The target is a sugar metabolism cluster protein: MADDDEGANLLIEVTKDFGETYAEVQAWAVPPSDRYPDGIKYSMQYGTTDGKTIIRYDNFPDHPGAAPHHKHLSNGKIEDIEFSGLEALYDRFKQEVRDHGEHW

The starting antibody Fv, with its heavy chain (HC) and light chain (LC) each numbered sequentially: VH: EVQLVQSGAEVKKPGESLKISCKGSGYSLTDIWIGWVRQMPGKGLEWMGMIDLLDGETRYSPSFQGQVTISADKSITTAYLQWSSLKASDTAMYYCARDTWGDDDWGLDPWGQGTLVTVSS VL: DIVMTQTPLSSPVTLGQPASISCRSSQSLVDSKGDTYLSWLQQRPGQPPRLLIYKASNRFSGVPDRFSGSGAGTDFTLKISRVEAEDVGVYYCMQTLELPLTFGGGTKVEIK

Modelled complex:
Amino acid sequence: MADDDEGANLLIEVTKDFGETYAEVQAWAVPPSDRYPDGIKYSMQYGTTDGKTIIRYDNFPDHPGAAPHHKHLSNGKIEDIEFSGLEALYDRFKQEVRDHGEHW
Amino acid sequence: EVQLVQSGAEVKKPGESLKISCKGSGYSLTDIWIGWVRQMPGKGLEWMGMIDLLDGETRYSPSFQGQVTISADKSITTAYLQWSSLKASDTAMYYCARDTWGDDDWGLDPWGQGTLVTVSS
Amino acid sequence: DIVMTQTPLSSPVTLGQPASISCRSSQSLVDSKGDTYLSWLQQRPGQPPRLLIYKASNRFSGVPDRFSGSGAGTDFTLKISRVEAEDVGVYYCMQTLELPLTFGGGTKVEIK
């Protein structure tokens, strides 16, 4: 069911509880623009329940010169990532969470 | 007309909590990002952070990370700036402004009218 | 963080005369597409700031023709061709290339 927000439709909304860790995934279809050239806004978060990030994927447009798709690591580093579609990225994120020992 | 309207002035004591608001009108939720800017008395402007009202995603200036919380309620197109424990050094004017990053321009416009926060014993 | 340095700190000017404000960034504000991410803001006494110029030289909607911006790379100038009483206030440059957004220290324009 499409979200009733103007120009935005919710595509994915998933929350997983692994006990001391969790994963949260949101994705929206949005009008394509300089901010979201792929027409999608997403965040995929794997972290501890006390608020620390282990892995985060997002395409938050930090500034015009940044690559649109990033991976945030627990050490604070940010890496550019290739975007081959939302489904592929979500599958990759789930696999990284499994690689940390979680059942997903 | 696009407008940002902020909550009224606050007089607080050190250690008290505070949440101030910035309500937008005339915007589409898919293209409204709200930044918060501090102006200490007699001083210049300091960018504190921003929020995307669509999904609540935030970015903070390193100087303000952990010092304030930026949040939103998209159902009423409102962004918030919040302190859990105010200090006297938080005395300042606080502005919200729309981030106009996009195909047409890039800047901060419009600005809210400002919320004066005074923290003193 | 990109450091923005403005000069002068104060610019007293006679009504009807030009004013010129300089801004220097600690690194280039040009992106890979050749766009320059430098904006100018005006803050009149007792008012919030307002956007005057974006992308170094583009006047924002409703800004009078007497305001113009120039420069590229790291050196930028705001000019007011003929200062009017309503132009009194503090002017800030702001870089919008990367987060955190950063401002110059401001230049006070006043009538002498």
């Amino acid at each position: 069911m499409a979200d009733d927000d103007e120009g935005a439709n919710l595509l994915i909304e998933v929350t997983k509880d692994f006990g001391e860790t969790y994963a949260e995934v949101q994705a929206w279809a949005v009008p394509p623009s300089d901010r979201y050239p792929d027409g999608i806004k997403y965040s995929m978060q794997y972290g501890t329940t006390d608020g620390k990030t282990i892995i985060r994927y997002d395409n938050f447009p930090d500034h015009p010169g940044a690559a649109p798709h990033h991976k945030h690591l627990s050490n604070g580093k940010i890496e550019d990532i290739e975007f081959s579609g939302l489904e592929a990225l979500y599958d990759r994120f789930k696999q990284e969470v499994r690689d940390h020992g979680e059942h997903w | 007309e696009v407008q940002l309207v902020q909550s009224g002035a606050e007089v607080k004591k050190p250690g008290e909590s505070l949440k101030i608001s910035c309500k937008g009108s005339g915007y589409s939720l898919t293209d409204i990002w709200i930044g918060w800017v501090r102006q200490m008395p007699g001083k210049g402007l300091e960018w504190m952070g921003m929020i995307d009202l669509l999904d609540g995603e935030t970015r903070y200036s390193p100087s303000f990370q952990g010092q304030v919380t930026i949040s939103a309620d998209k159902s009423i197109t409102t962004a918030y700036l919040q302190w859990s424990s105010l200090k006297a050094s938080d005395t300042a004017m606080y502005y919200c402004a729309r981030d106009t990053w996009g195909d047409d321009d890039w800047g901060l416009d419009p600005w809210g009218q400002g919320t004066l926060v005074t923290v003193s014993s | 963080d990109i450091v923005m340095t403005q000069t002068p700190l104060s610019s007293p000017v006679t009504l009807g005369q030009p004013a010129s404000i300089s801004c220097r960034s600690s690194q280039s504000l040009v992106d890979s597409k050749g766009d320059t991410y430098l904006s100018w803001l005006q803050q009149r006494p007792g008012q919030p700031p307002r956007l005057l110029i974006y992308k170094a030289s583009n006047r924002f909607s409703g800004v009078p023709d007497r305001f113009s911006g120039s420069g590229a790379g790291t050196d930028f100038t705001l000019k007011i061709s003929r200062v009017e009483a309503e132009d009194v206030g503090v002017y800030y440059c702001m870089q919008t290339l990367e987060l955190p957004l950063t401002f110059g220290g401001g230049t006070k324009v006043e009538i002498k």

Every verdict on binding is a prediction, and the structures too are computed rather than measured.

What happens with HC L54→E + HC D99→F? HC L54, in CDR-H2, rests against target W28, and HC D99, in CDR-H3, has a backbone hydrogen bond with target R35. The mutant ranks far worse than the starting design, which remains our baseline. It cannot be placed reliably on the target. A charge beside an aromatic ring may be costly, but the new phenylalanine could also be responsible.

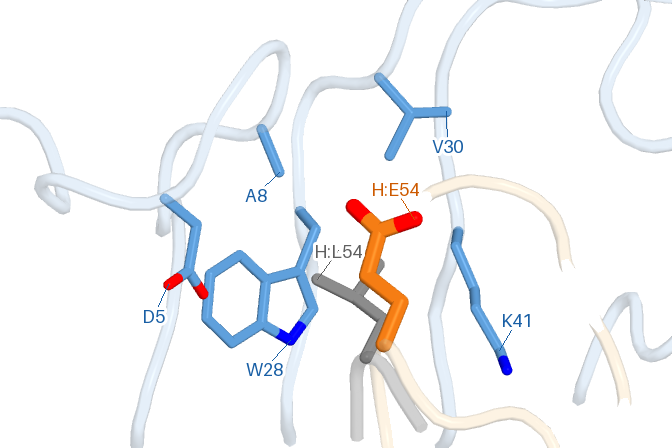
HC L54→E laid onto the starting pose, with the old side chain gray, the new one orange and target D5, A8, W28, V30 and K41 blue. Here and below, any dashes link polar atoms that lie close in one sampled model; only those that persist from model to model count as bonds in the text.

How about HC D55→S + LC T96→A? HC D55, in CDR-H2, forms a salt bridge with target K41, while LC T96, in CDR-L3, only grazes target P64. The pair is predicted to improve binding and joins the baseline. The pose shifts: HC S55 lies against target W28 and F60, HC L54 reaches target K41 and HC W101 reaches target D62, although some packing is lost elsewhere. LC A96 stays marginal. A small, neutral side chain may suit the aromatic patch better than a carboxylate, but neither swap is tested alone.

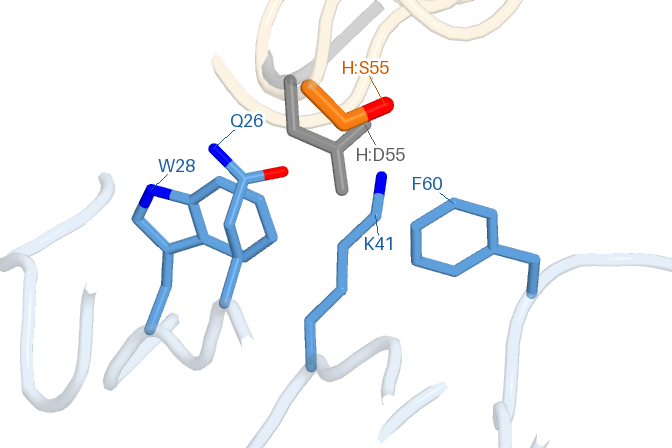
HC D55→S beside target Q26, W28, K41 and F60.

What should we expect from HC D99→Y + LC L99→T? In the current pose, neither the CDR-H3 aspartate nor the CDR-L3 leucine keeps a steady contact with the target. This mutant ranks better, and both swaps are carried forward. The new residues make no lasting contact either, so direct interactions do not explain the result. The effect may come through another shift in pose, in which HC E57 gains a hydrogen bond to target S43 and HC W33 meets target D62, while HC D103 loses a salt bridge to target R35.

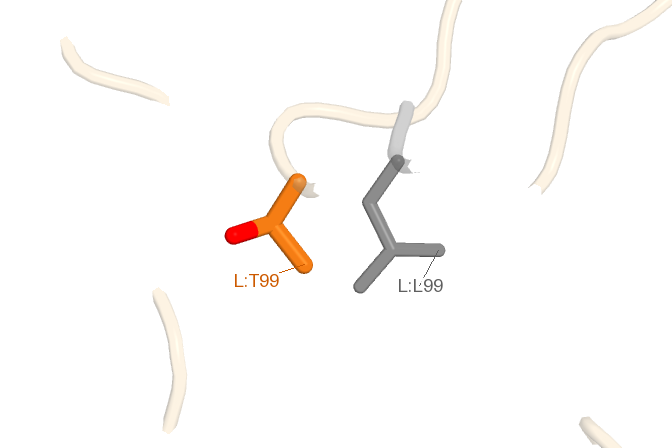
LC L99→T, with no target residue near enough to draw.

What does HC D103→N do? This CDR-H3 aspartate sits near target D34, another negative charge. The swap is computed to be favorable and enters the baseline. HC N103 has no steady partner on the target, so the likely benefit is relief of repulsion: asparagine keeps roughly the shape of aspartate without its charge.

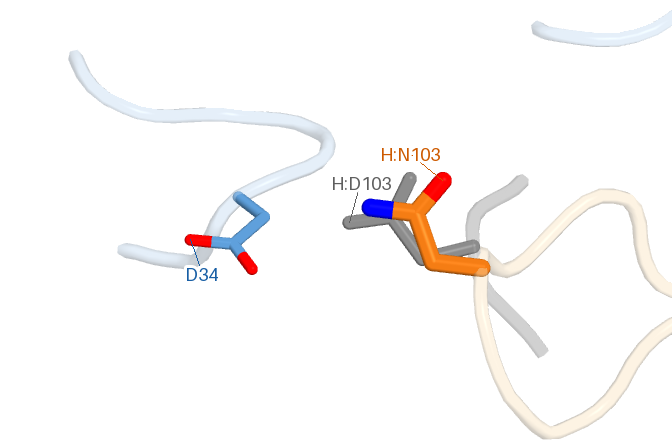
HC D103→N near target D34.

Where does HC S55→T leave us, given that the serine lies against target W28 and F60? The mutant is predicted to bind far worse, and serine stays. No dependable pose emerges. Threonine adds just a methyl group, but it branches close to the backbone, where there may be too little room between the loop and the target's rings.

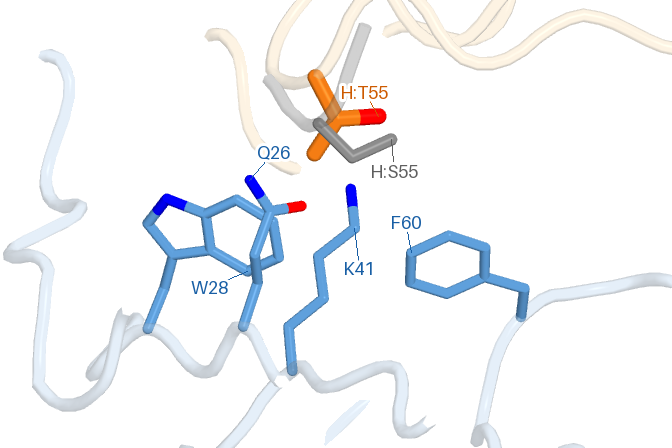
HC S55→T with target Q26, W28, K41 and F60.

What follows from HC D52→W + HC W101→N? HC D52, in CDR-H2, forms a salt bridge with target K41, and HC W101, in CDR-H3, covers target P61, D62 and P64. Together the swaps are computed to be highly unfavorable, so the baseline stands. The mutant's placement is uncertain. One swap removes a charge pair and the other a broad packing surface, and either loss could account for the result.

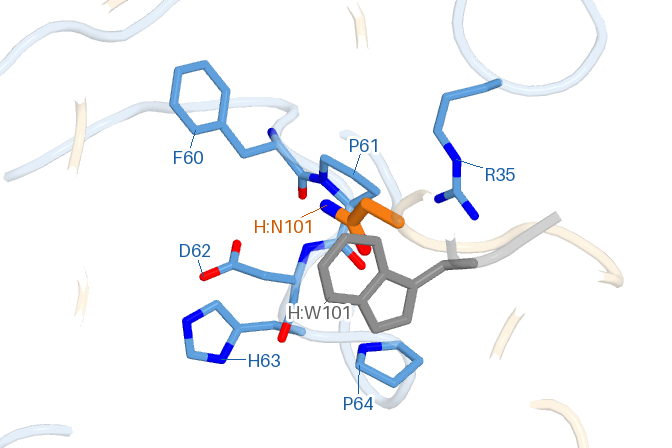
HC W101→N laid onto the baseline pose, with target R35 and F60 through P64.

And HC D52→E, where the aspartate pairs with target K41? This ranks far worse and is dropped, leaving no trustworthy pose to inspect. Glutamate carries the same charge on a side chain one methylene longer, so charge alone is apparently not enough. The position probably needs the short reach of aspartate, whether to meet the lysine or to fit within its own loop.

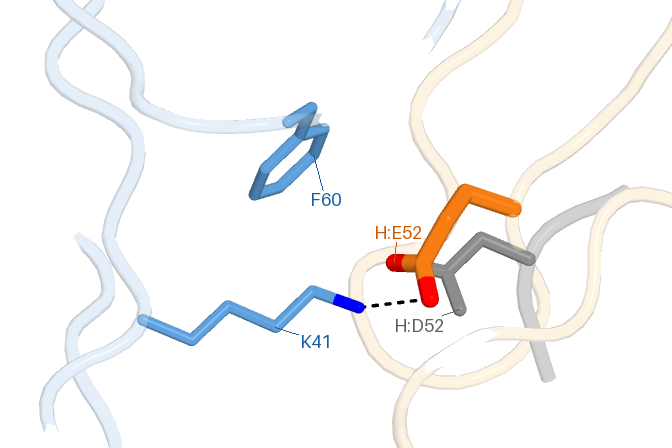
HC D52→E next to target K41 and F60.

How does HC L54→W fare? The leucine sits among target A8, W28 and K41. The swap is predicted to impair binding severely, and leucine is retained. The prediction settles on no clear arrangement. Both residues are hydrophobic, which points to size and shape: a rigid indole may not fit the space that leucine fills.

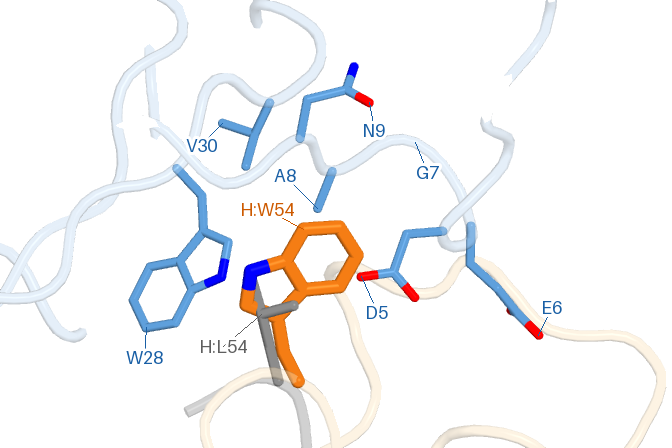
HC L54→W laid onto the baseline pose, with target D5 through N9, W28 and V30.

What if we make HC S55→D + HC W101→Y? The serine touches target W28 and F60, and the tryptophan spans target P61, D62 and P64. The combination ranks far worse, and neither swap is kept. Without a reliable pose, we cannot read its contacts. Returning a charge to the aromatic patch and shrinking the CDR-H3 ring could both matter, and this mutant cannot separate them.

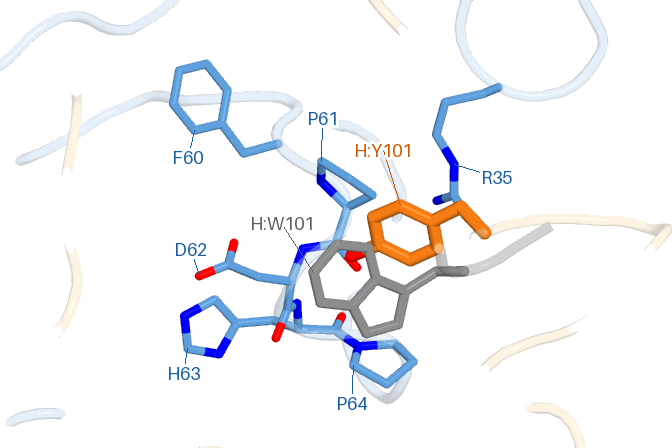
HC W101→Y laid onto the baseline pose, with target R35 and F60 through P64.

What, then, of HC W101→Y alone, at that same contact with target P61, D62 and P64? It is predicted to bind worse, so tryptophan remains. The tyrosine keeps target P61 and meets R35, but gives up D62 and P64. Its smaller ring seems to cover this target loop less well. The milder setback also suggests that HC S55→D added to the previous mutant's loss.

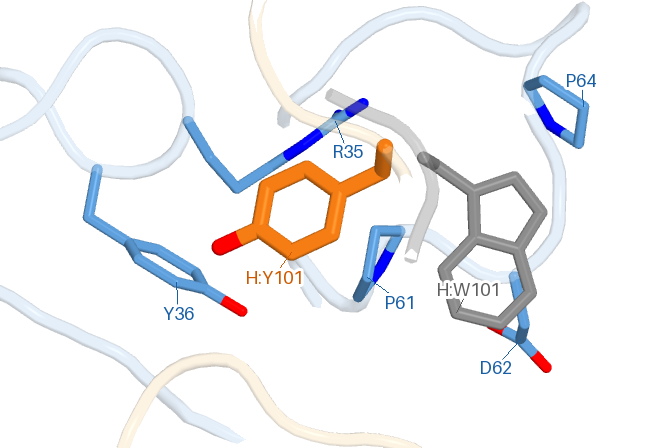
HC W101→Y among target R35, Y36, P61, D62 and P64.

How does HC W101→Y + LC Y37→F compare with the baseline? LC Y37, in CDR-L1, leans on target P64, which HC W101 touches along with target P61 and D62. The pair is computed to be unfavorable and is set aside. LC F37 still meets target P64, so that contact does not seem to need the hydroxyl. HC Y101 now reaches target P61 and P64 but again misses D62, a plausible cost in both mutants.

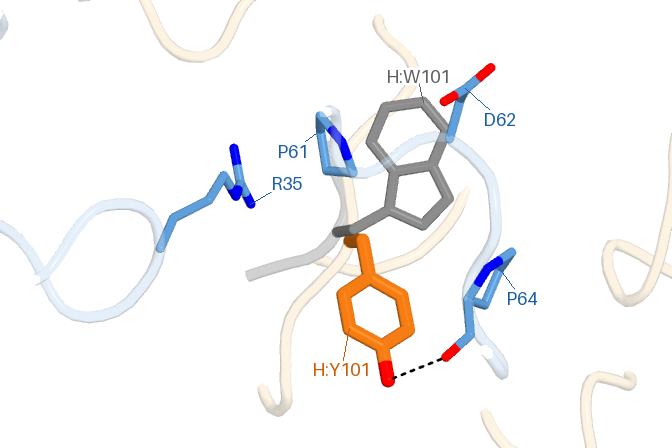
HC W101→Y in the paired mutant, with target R35, P61, D62 and P64.

What comes of HC L54→P + HC N103→D? The leucine contacts target A8, W28 and K41, whereas the asparagine has no steady partner. The mutant ranks far worse, with no well-defined pose, and the baseline is unchanged. Proline offers less packing surface and may distort CDR-H2. The other swap undoes an earlier gain, possibly restoring repulsion with target D34, so the blame cannot be apportioned.

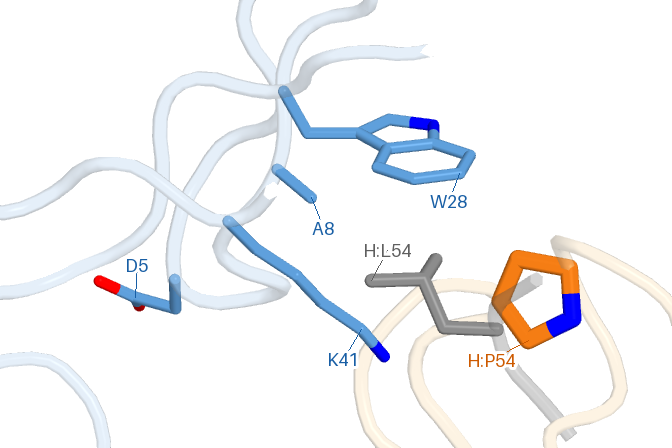
HC L54→P laid onto the baseline pose, with target D5, A8, W28 and K41.

Which way does HC S55→D + LC L101→P go? The serine rests on target W28 and F60, while LC L101, in CDR-L3, has no consistent target contact. This mutant is predicted to bind far worse and is discarded. HC D55 trades the aromatic contacts for its original salt bridge with target K41. HC E57 also pairs with that lysine and loses its hydrogen bond to target S43, and HC L54 loses its contact with the lysine. The new salt bridges may not repay what they displace, although LC P101, still without a steady contact, could do its own harm by altering its loop.

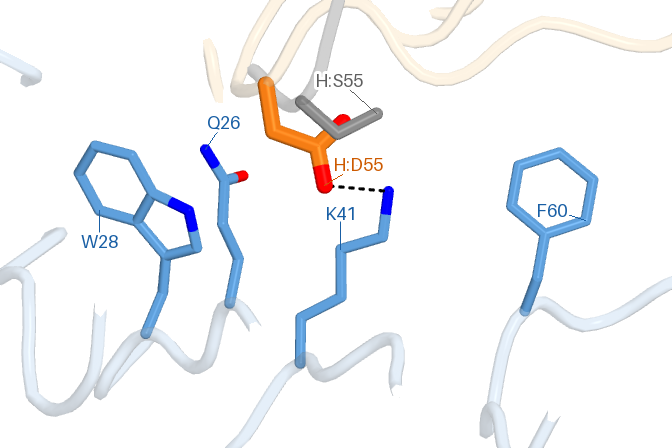
HC S55→D alongside target Q26, W28, K41 and F60.

What would you guess for HC W101→H + LC A96→F? The tryptophan lies across target P61, D62 and P64, and the alanine just brushes target P64. The swaps are predicted to impair binding and are not adopted. LC F96 hardly engages the target despite its bulk. HC H101 keeps target P61 and P64 but, like tyrosine, loses D62. Contacts appear elsewhere, including HC M50 against target D62 and a hydrogen bond from HC Y99 to the backbone of target P61, yet they seem not to compensate. The smaller ring is a reasonable suspect, though it is not isolated here.

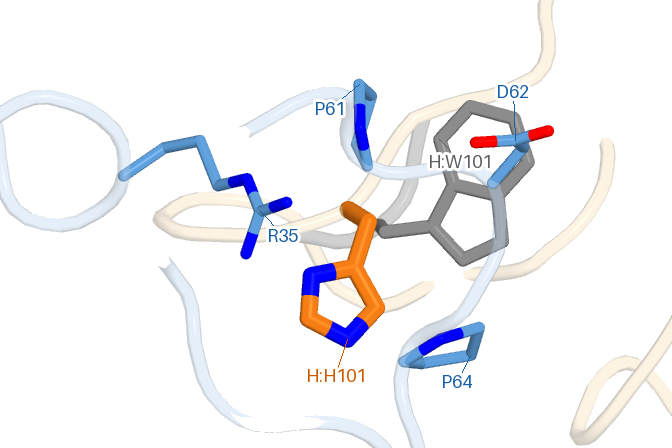
HC W101→H with target R35, P61, D62 and P64.

What do we get from HC S55→W + LC Y37→L? The serine meets target W28 and F60, and the tyrosine meets target P64. The result is computed to be strongly unfavorable, and the baseline holds. No convincing placement is found. Crowding at HC position 55 would agree with the threonine result, but losing the LC aromatic ring against a target proline may contribute too.

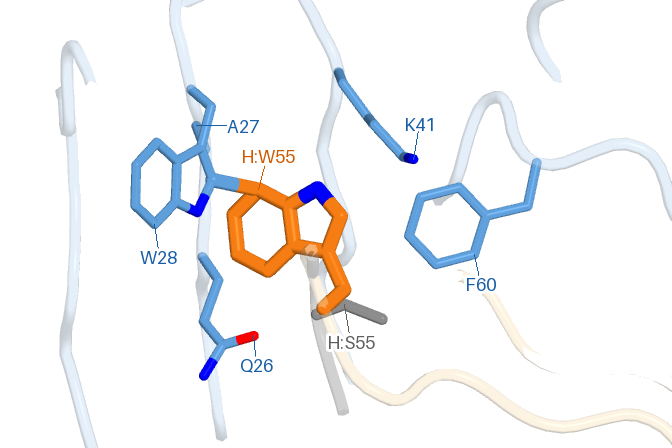
HC S55→W near target Q26, A27, W28, K41 and F60.

The best design overall carries HC D55→S + HC D99→Y + HC D103→N + LC T96→A + LC L99→T. It ranks far better than the start, and its interface is predicted with confidence.

Its sequence is: VH: EVQLVQSGAEVKKPGESLKISCKGSGYSLTDIWIGWVRQMPGKGLEWMGMIDLLSGETRYSPSFQGQVTISADKSITTAYLQWSSLKASDTAMYYCARYTWGNDDWGLDPWGQGTLVTVSS VL: DIVMTQTPLSSPVTLGQPASISCRSSQSLVDSKGDTYLSWLQQRPGQPPRLLIYKASNRFSGVPDRFSGSGAGTDFTLKISRVEAEDVGVYYCMQALETPLTFGGGTKVEIK

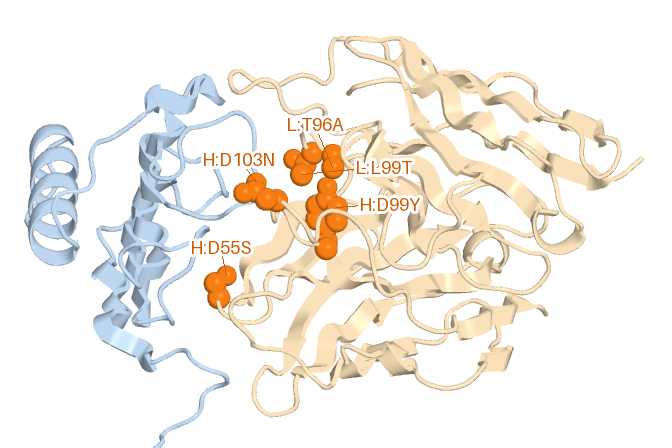
The whole final complex, with the target pale blue, the binder pale orange and the side chains that differ from the start as orange spheres.

So what does this target want from a binder? Around target W28, K41 and F60, the predictions favor a closely fitted CDR-H2: a short acid at HC 52 to pair with the lysine, leucine at HC 54 for packing, and a small, neutral serine at HC 55 against the rings. Along the target loop from P61 to P64, they favor the broad ring of tryptophan at HC 101 over tyrosine, and probably over histidine. Near target D34, they favor neutral asparagine at HC 103.

The modelled interface also uses HC W33 against target F60, P61 and D62, HC E57 with target S43 and R56, HC R59 with target D62, and LC Y37 against target P64. None of these is varied alone, so their requirements are less certain. Tyrosine at HC 99 and threonine at LC 99 are favored as a pair, apparently through an indirect effect.

The predictions argue against a longer acid at HC 52, a bulky ring at HC 54, branching and probably bulk or negative charge at HC 55, a smaller ring at HC 101, and an acid facing target D34. In CDR-H2, even swaps that look conservative can carry a large predicted cost.